The target is a DUF5615 domain-containing protein from Gemmatimonadales, or possibly one domain of it.

Target sequence: MRLLADENIPLATVRALRSAGHDVYSAAEANPGAADAVHIERAIREDRLLITFDRDFGELAVRGKERPEAGVLLLRFIPKAAAEVTDLLLALLARSDVKWQGHISIIDGVHVRQRPI

Starting minibinder sequence: GISRLRRSLAEIARAERSGRFRLRDAIRKLAAFLAEVERLRATASPEDLPILDALAAESDRVESGFMRQSIARGDFGPLDSFFDEEDRRRRAQ

This is the structural model for those sequences.
Amino acid sequence: MRLLADENIPLATVRALRSAGHDVYSAAEANPGAADAVHIERAIREDRLLITFDRDFGELAVRGKERPEAGVLLLRFIPKAAAEVTDLLLALLARSDVKWQGHISIIDGVHVRQRPI
Amino acid sequence: GISRLRRSLAEIARAERSGRFRLRDAIRKLAAFLAEVERLRATASPEDLPILDALAAESDRVESGFMRQSIARGDFGPLDSFFDEEDRRRRAQ
């Protein structure tokens, strides 16, 4: 999938997602220090699923006039280690029973809560 | 070189131990560190490759430490509150 990882997504996770065949843009690697709106604009322009732990960033993404149609994944769980973030995202993105496009999805471990963007 | 990488990682690790950090700043610094590791890897001697690998592995442990501290101090917030707050705001409009 085409993904945009927010600056709070571990770099180990970004590498693992790429190894699994995803096209990942990492905000921490590519455009560090840019305003949140710049990353959201890129997700919109490049049709990337936006992945973040940051609630304020997720709110900004869904309240604008232009919204990331590929979707927003808001991670709202308490990981024990960076590897848990990696394992969860790999499992989530492999699911065929969940549609990410057009939704804001709140992830609390195995449970997914969604609303249309 | 490698000596500079060791000092850079040690400096980042001190921020983790101090607890005085923003997670995004920490990850940004680790991203810059790993970019430098990869640049040096391109021209590294066979003796230096394991050293660069060990430094990259150590940076992963440092990142895990930042994550653990960020979690413990509540940076990730409560589950499920996002939709409830959004619904409240929409009703108040």
């Amino acid at each position: 999938m085409r993904l945009l990882a927010d600056e709070n997504i571990p770099l180990a996770t970004v590498r693992a997602l790429r190894s699994a065949g995803h096209d990942v843009y990492s905000a921490a690697e590519a455009n560090p220090g840019a305003a949140d709106a710049v990353h959201i604009e890129r997700a919109i322009r490049e049709d990337r699923l936006l992945i973040t732990f940051d609630r304020d960033f997720g709110e900004l993404a869904v309240r604008g006039k232009e919204r990331p149609e590929a979707g927003v994944l808001l991670l709202r769980f308490i990981p024990k280690a960076a590897a848990e973030v990696t394992d969860l995202l790999l499992a989530l993105l492999a699911r065929s029973d969940v549609k990410w496009q057009g939704h804001i999805s709140i992830i609390d471990g195995v449970h997914v809560r969604q609303r249309p963007i | 070189g490698i000596s500079r990488l060791r000092r850079s990682l040690a400096e980042i690790a001190r921020a983790e131990r101090s607890g005085r950090f923003r997670l995004r700043d920490a990850i940004r610094k680790l991203a810059a560190f790993l970019a430098e590791v990869e640049r040096l890897r391109a021209t590294a001697s066979p003796e230096d490759l394991p050293i660069l690998d060990a430094l990259a592995a150590e940076s992963d442990r440092v990142e895990s430490g930042f994550m653990r501290q960020s979690i413990a101090r509540g940076d990730f917030g409560p589950l499920d509150s996002f939709f409830d707050e959004e619904d409240r705001r929409r009703r108040a409009q």

All structures and binding effects here come from computation, not measurement.

When Leu23Ile is introduced into the binder's second helix, the predicted complex is weaker. Both side chains only graze target Asn8. Binder Ala31 loses its contact with target Ala28, but the contacts offer no clear cause. The starting design remains the running best.

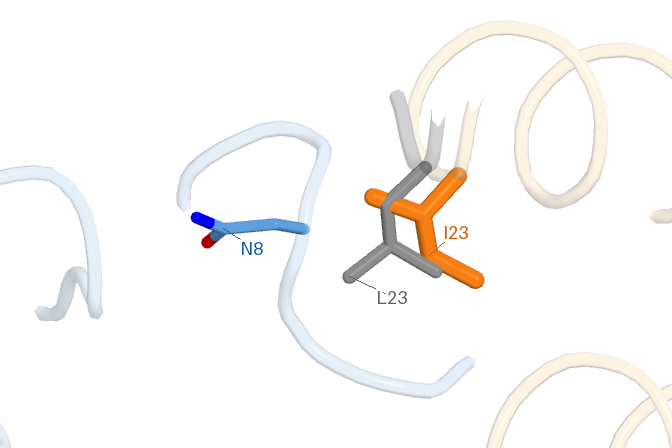
Leu23Ile beside target Asn8, with the old side chain gray, the new one orange and target residues blue. Dashes in these pictures mark polar contacts in a single prediction; some don't hold up in repeat predictions, and the text doesn't count them.

The set Ile71Lys, Asp80Gln, Phe83Thr and Glu85Ile is predicted to fall far short of the running best, with no reliable placement on the target. Ile71 had rested on target Pro79, Phe83 on a patch including Ile104 and Ile106, and Glu85 had paired with Arg55; Asp80 had no lasting partner. Lost hydrophobic packing is a plausible cause, but no single substitution can be blamed.

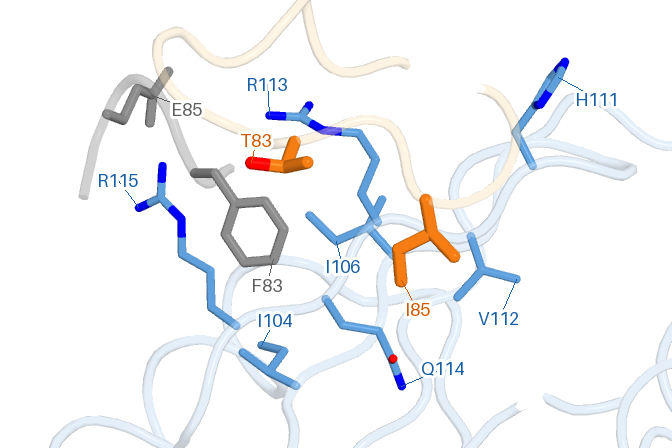
Phe83Thr and Glu85Ile, overlaid on the earlier pose near target Ile104, Ile106 and Arg115.

Phe76Ala, Gly77Ala, Phe82Val and Asp84Arg together probably bring a large loss in affinity, and again no trustworthy complex emerges. Two aromatic rings disappear: Phe76 from target Phe53, and Phe82 from target Glu59, Leu74, Ile104 and Ile106. Gly77 and Asp84 had little or no contact. Smaller side chains may leave these surfaces uncovered, though the four effects cannot be separated.

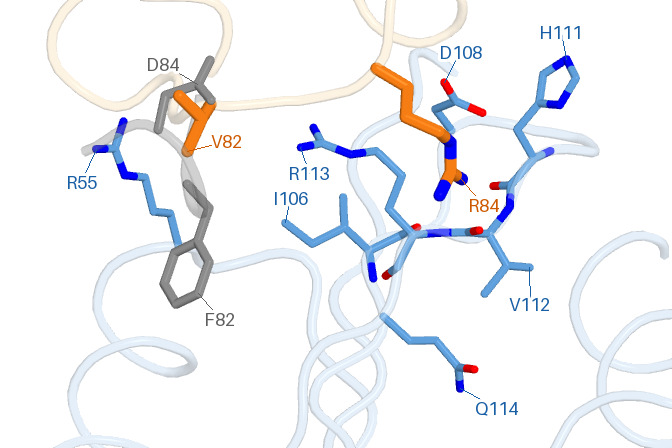
Phe82Val and Asp84Arg, overlaid on the earlier pose near target Arg55, Ile106 and Arg113.

Phe76Glu alone is predicted to reduce binding sharply, leaving the binder's position uncertain. This loop residue had packed against target Phe53. A carboxylate is costly to remove from water and is presumably a poor replacement for a ring on that surface.

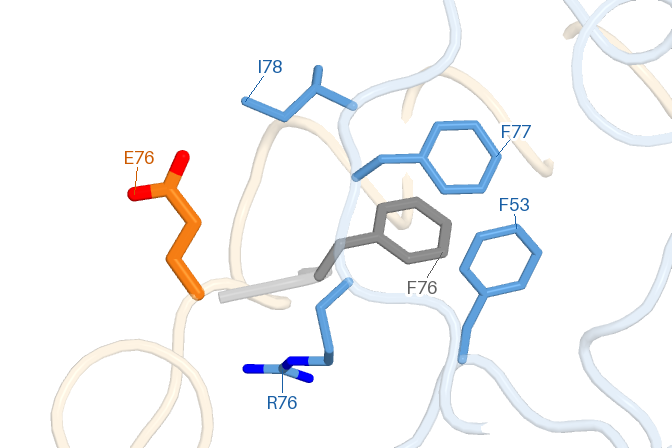
Phe76Glu, overlaid on the earlier pose near target Phe53 and Arg76.

In the Ala56Met variant, modelled recognition of the target is better. Neither residue at this third-helix position holds a steady target contact, although binder Leu79 gains packing on target Ile78. The benefit may be indirect, and the contacts do not settle it. Ala56Met enters the running best.

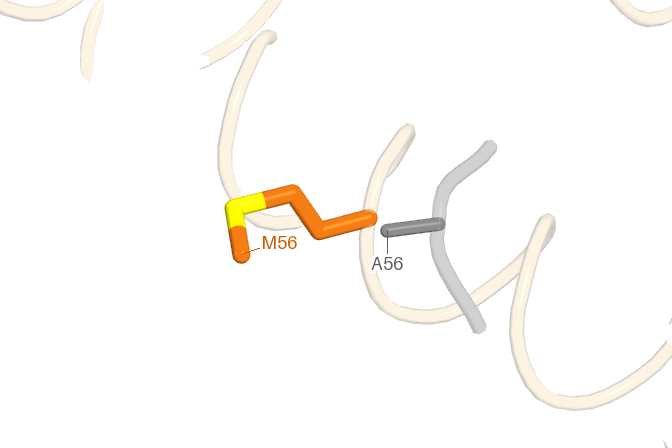
Ala56Met, with no target residue near enough to draw.

With Arg24His, the predicted complex is much weaker. From the second helix, arginine forms salt bridges with target Glu7 and Asp36 and a backbone hydrogen bond to Asn8. Histidine only brushes Glu7 and Asn8. Shorter and mostly neutral, it probably lacks both the reach and the charge this acidic patch favors.

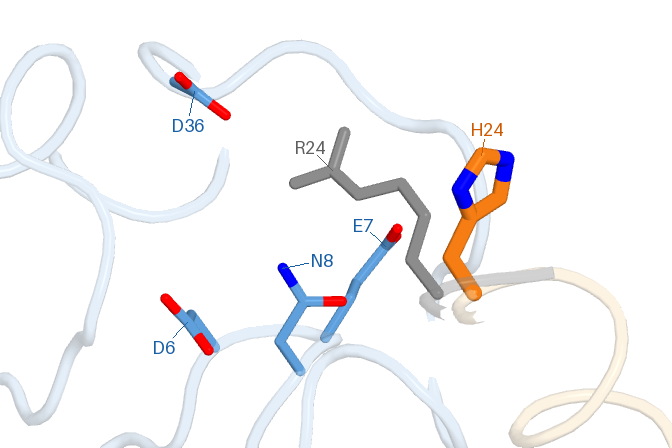
Arg24His near target Glu7, Asn8 and Asp36.

Glu63Met badly underperforms the running best in the prediction, yielding no dependable arrangement. The third-helix glutamate packs on target Pro10 and Leu11 and hydrogen-bonds to the backbone of Leu11 and Ala12. Backbone NH groups at the start of a helix are natural partners for a carboxylate, a role methionine probably cannot fill.

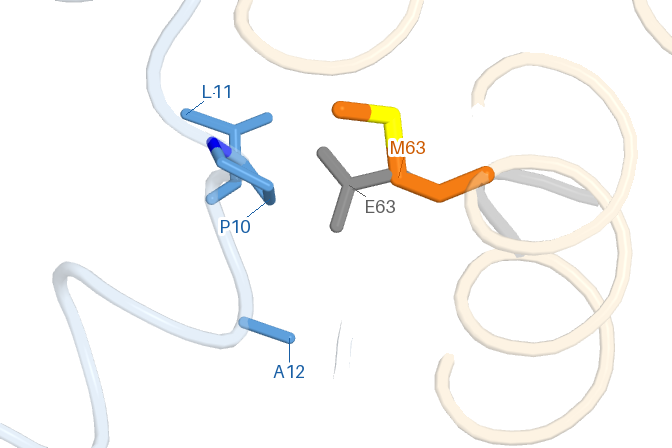
Glu63Met, overlaid on the earlier pose near target Pro10, Leu11 and Ala12.

Ala31Val probably brings a gain in affinity. In the second helix, alanine touches target Leu11 and Glu29, whereas valine packs on Leu11 and Ala28. Binder Met67 and Ile71 also gain contact with target Phe53, while Arg24, Ile27 and Arg28 give up some packing. The larger hydrophobic group may seat the binder more snugly. Ala31Val joins Ala56Met in the running best.

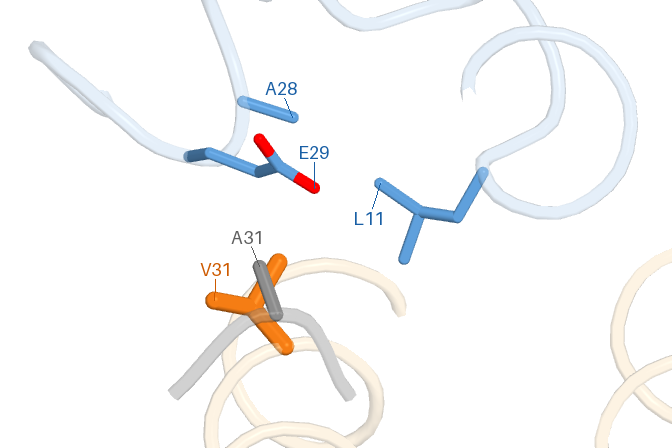
Ala31Val beside target Leu11, Ala28 and Glu29.

Phe82Glu is expected to reduce binding greatly. This fourth-helix ring covers target Arg55, Gly58, Glu59, Leu74, Ile104 and Ile106. Glutamate gains a salt bridge with Arg55, but abandons the hydrophobic patch and sits near the like-charged Glu59. The binder's loop also loses backbone hydrogen bonds to target Arg55 and Arg76. In this setting, the new ion pair apparently cannot repay those costs.

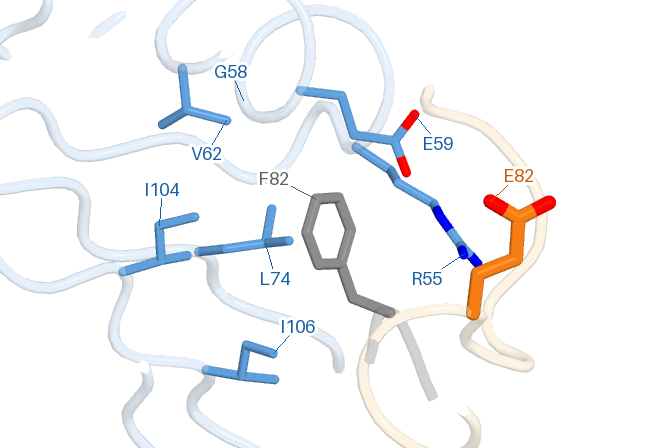
Phe82Glu near target Arg55, Glu59, Leu74, Ile104 and Ile106.

In the variant carrying Arg68Phe, Phe76Ile, Asp80Arg and Phe83Asn, predicted recognition is far poorer, and the binder shifts on the target. Position 68 loses its hydrogen bond to the backbone of target Lys80. Ile76 keeps only target Asn8, giving up Phe53, Asp54, Arg55 and Arg76. Position 80 releases target Arg55, and position 83 leaves the patch around Ile106. Any of these losses could contribute.

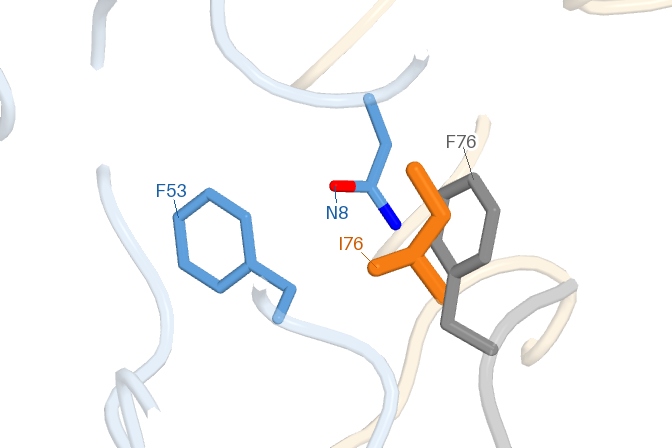
Phe76Ile near target Asn8 and Phe53, with the old binder overlaid on the new pose.

When Ile71Leu is introduced, the modelled complex is about as tight as before. Both isomers pack from the third helix against target Phe53, Ile78 and Pro79, suggesting that hydrophobic bulk matters more here than branching. The running best keeps isoleucine.

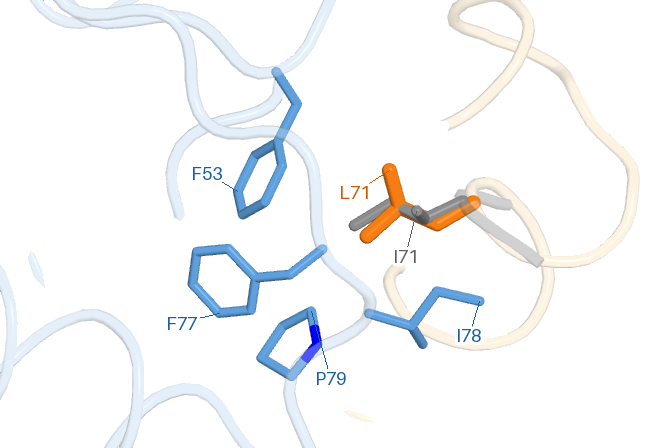
Ile71Leu against target Phe53, Ile78 and Pro79.

Ala92Met roughly matches the running best in predicted binding. Near the end of the fourth helix, neither side chain has a lasting target contact, so the added bulk presumably has nothing to grip. It is not carried forward.

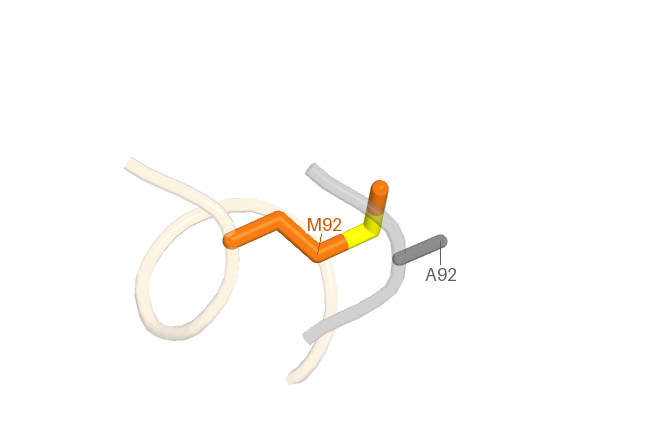
Ala92Met, with the old binder overlaid on the new pose and no target residue within drawing range.

Glu63Trp probably causes a large loss in affinity. Tryptophan packs widely, on target Pro10, Pro79, Ala81, Ala82 and Val85, but the hydrogen bonds to Leu11 and Ala12 vanish, as does binder Asp60's salt bridge with target Arg15. Together with the methionine result, this suggests that hydrophobic contact cannot replace the carboxylate's backbone bonding.

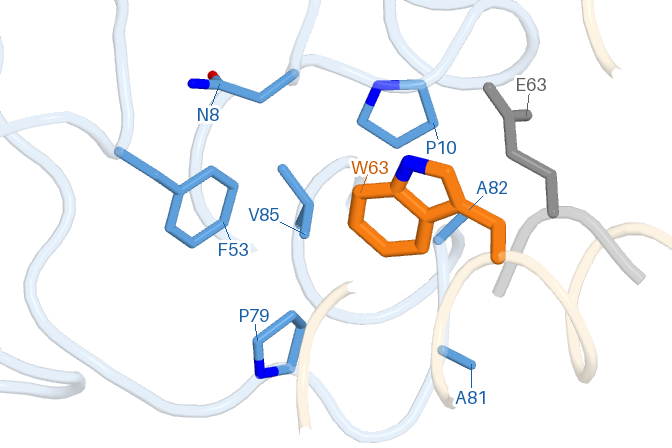
Glu63Trp near target Pro10, Pro79, Ala81, Ala82 and Val85.

Ser81Ala is predicted to reduce binding substantially. This loop serine hydrogen-bonds to target Arg113 and, through its backbone, to Arg55; alanine holds neither. Binder residues 76 to 78 also lose backbone bonds to target Arg76, despite a new salt bridge there from Asp80. The hydroxyl may help hold the whole loop in place.

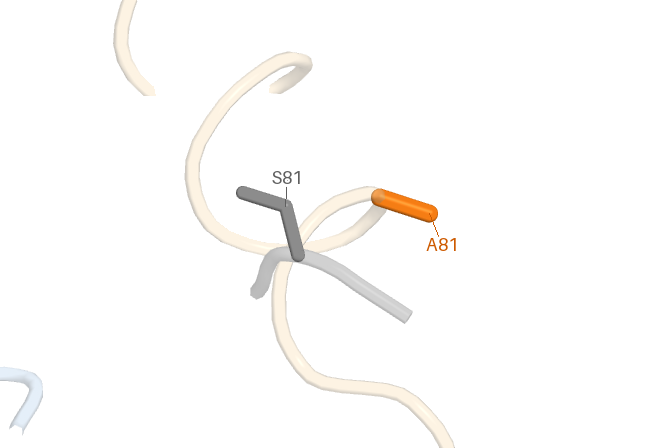
Ser81Ala, with the old binder overlaid on the new pose and no target residue close enough to show.

In the Met67Trp variant, computed recognition is much poorer. Both third-helix side chains touch target Pro10 and Phe53, but tryptophan trades Asn8 for Pro79, and binder residues 78, 80 and 81 lose their backbone bonds to target Arg55. The rigid ring may be too bulky for a space that flexible methionine fits.

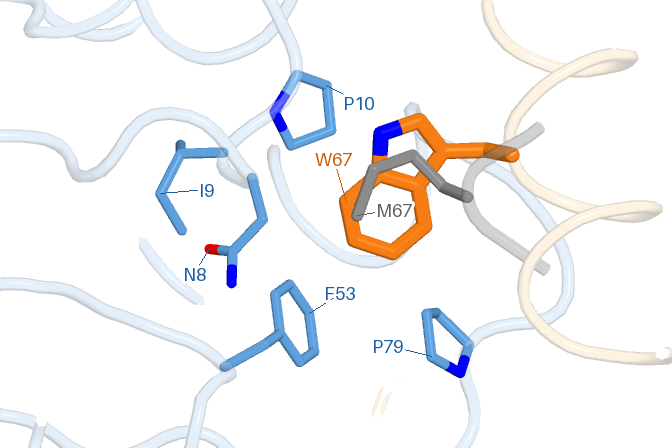
Met67Trp near target Asn8, Pro10, Phe53 and Pro79.

With Phe76Ser, the complex is predicted to be far weaker, and its geometry is unresolved. In the running best, Phe76 packs on target Asn8, Phe53 and Asp54 while its backbone bonds to Arg55 and Arg76. Neutral serine fares badly just as glutamate did, which points to loss of the ring rather than charge alone.

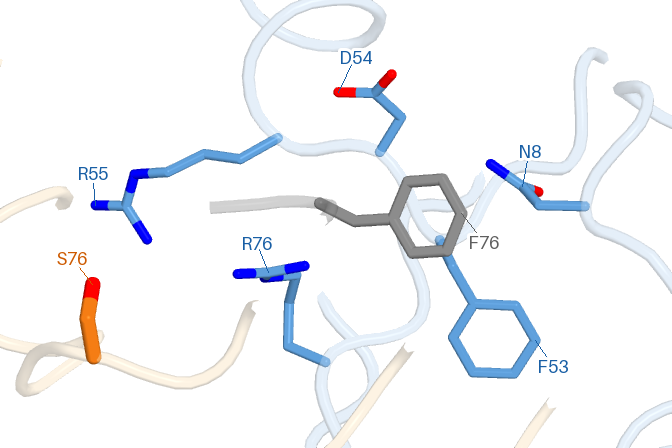
Phe76Ser, overlaid on the earlier pose near target Asn8, Phe53, Asp54 and Arg55.

Pro78Glu falls far below the running best in predicted binding, with no reliable docking. The loop proline's backbone hydrogen-bonds to target Arg55 and Arg76. Although glutamate might seem to suit two arginines, proline's rigidity probably matters more, by presenting the backbone in a suitable shape.

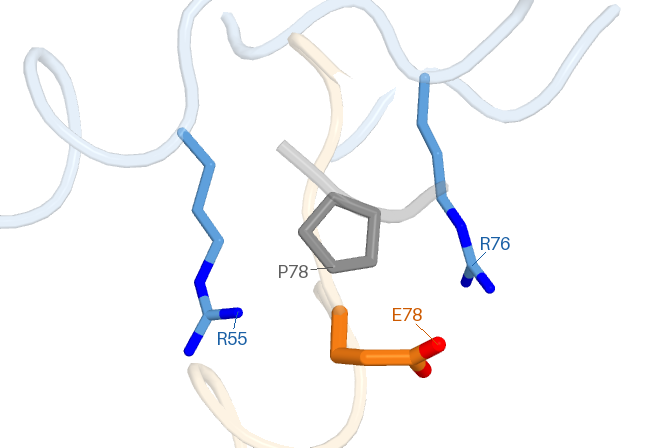
Pro78Glu near target Arg55 and Arg76.

Leu23Phe, Ala72Arg, Phe82Glu and Arg89Ile together probably give a gain in affinity. Phe23 packs on target Asn8, which leucine only grazed, while Arg72, like alanine, just brushes target Ile78. Glu82 leaves the hydrophobic patch and only skims target Arg115. Ile89 gives up a salt bridge with target Glu59 but also ends a like-charge approach to Arg63. Binder Arg68 gains a hydrogen bond to the backbone of target Pro79, while a few hydrogen bonds elsewhere disappear. Phe82Glu alone was strongly unfavorable, so its companions appear to offset it or change its surroundings, though none can be credited individually. All four are carried forward.

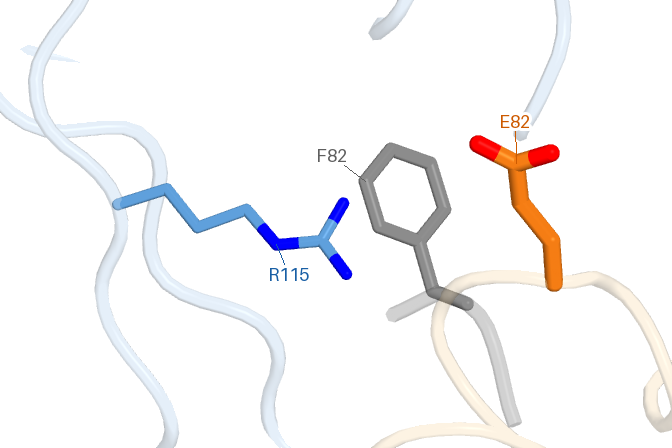
Phe82Glu near target Arg115, with the old binder overlaid on the new pose.

This design is the best overall, carrying Leu23Phe, Ala31Val, Ala56Met, Ala72Arg, Phe82Glu and Arg89Ile. It is predicted to bind far better than the start, with a confidently modelled interface.

Final sequence: GISRLRRSLAEIARAERSGRFRFRDAIRKLVAFLAEVERLRATASPEDLPILDALMAESDRVESGFMRQSIRRGDFGPLDSEFDEEDRIRRAQ

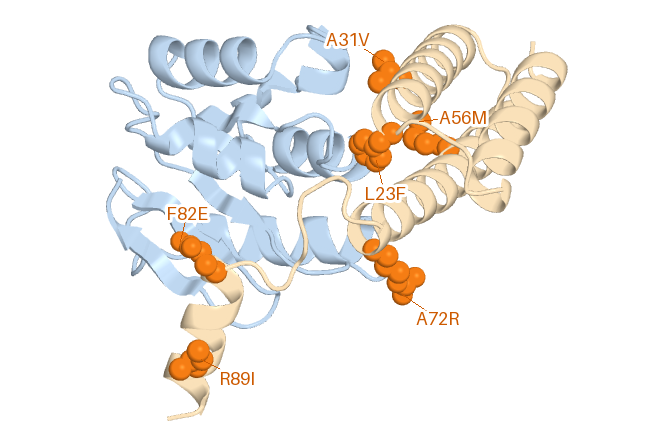
The final complex, with the target pale blue, the binder pale orange and side chains that differ from the start as orange spheres.

For this target, the predictions favor precise polar contacts around well-fitted hydrophobic ones. Binder position 24 wants arginine for target Glu7 and Asp36, and position 63 wants glutamate for the backbone at target Leu11. Around target Phe53, they favor phenylalanine at 76, methionine at 67, and isoleucine or leucine at 71. Pro78 and Ser81 appear to support the loop that meets target Arg55 and Arg76. Valine at 31 suits target Leu11 and Ala28, and methionine at 56 ends up packing on target Arg15. Phe83, covering target Ile106, seems worth keeping, although it was never changed alone.

The predictions disfavor small or charged replacements for Phe76, hydrophobic replacements for Glu63, histidine at 24, isoleucine at 23 and excess bulk at 67. They also disfavor glutamate at 82 on its own, yet accept it in one combination, so a substitution needs judging in the design that carries it.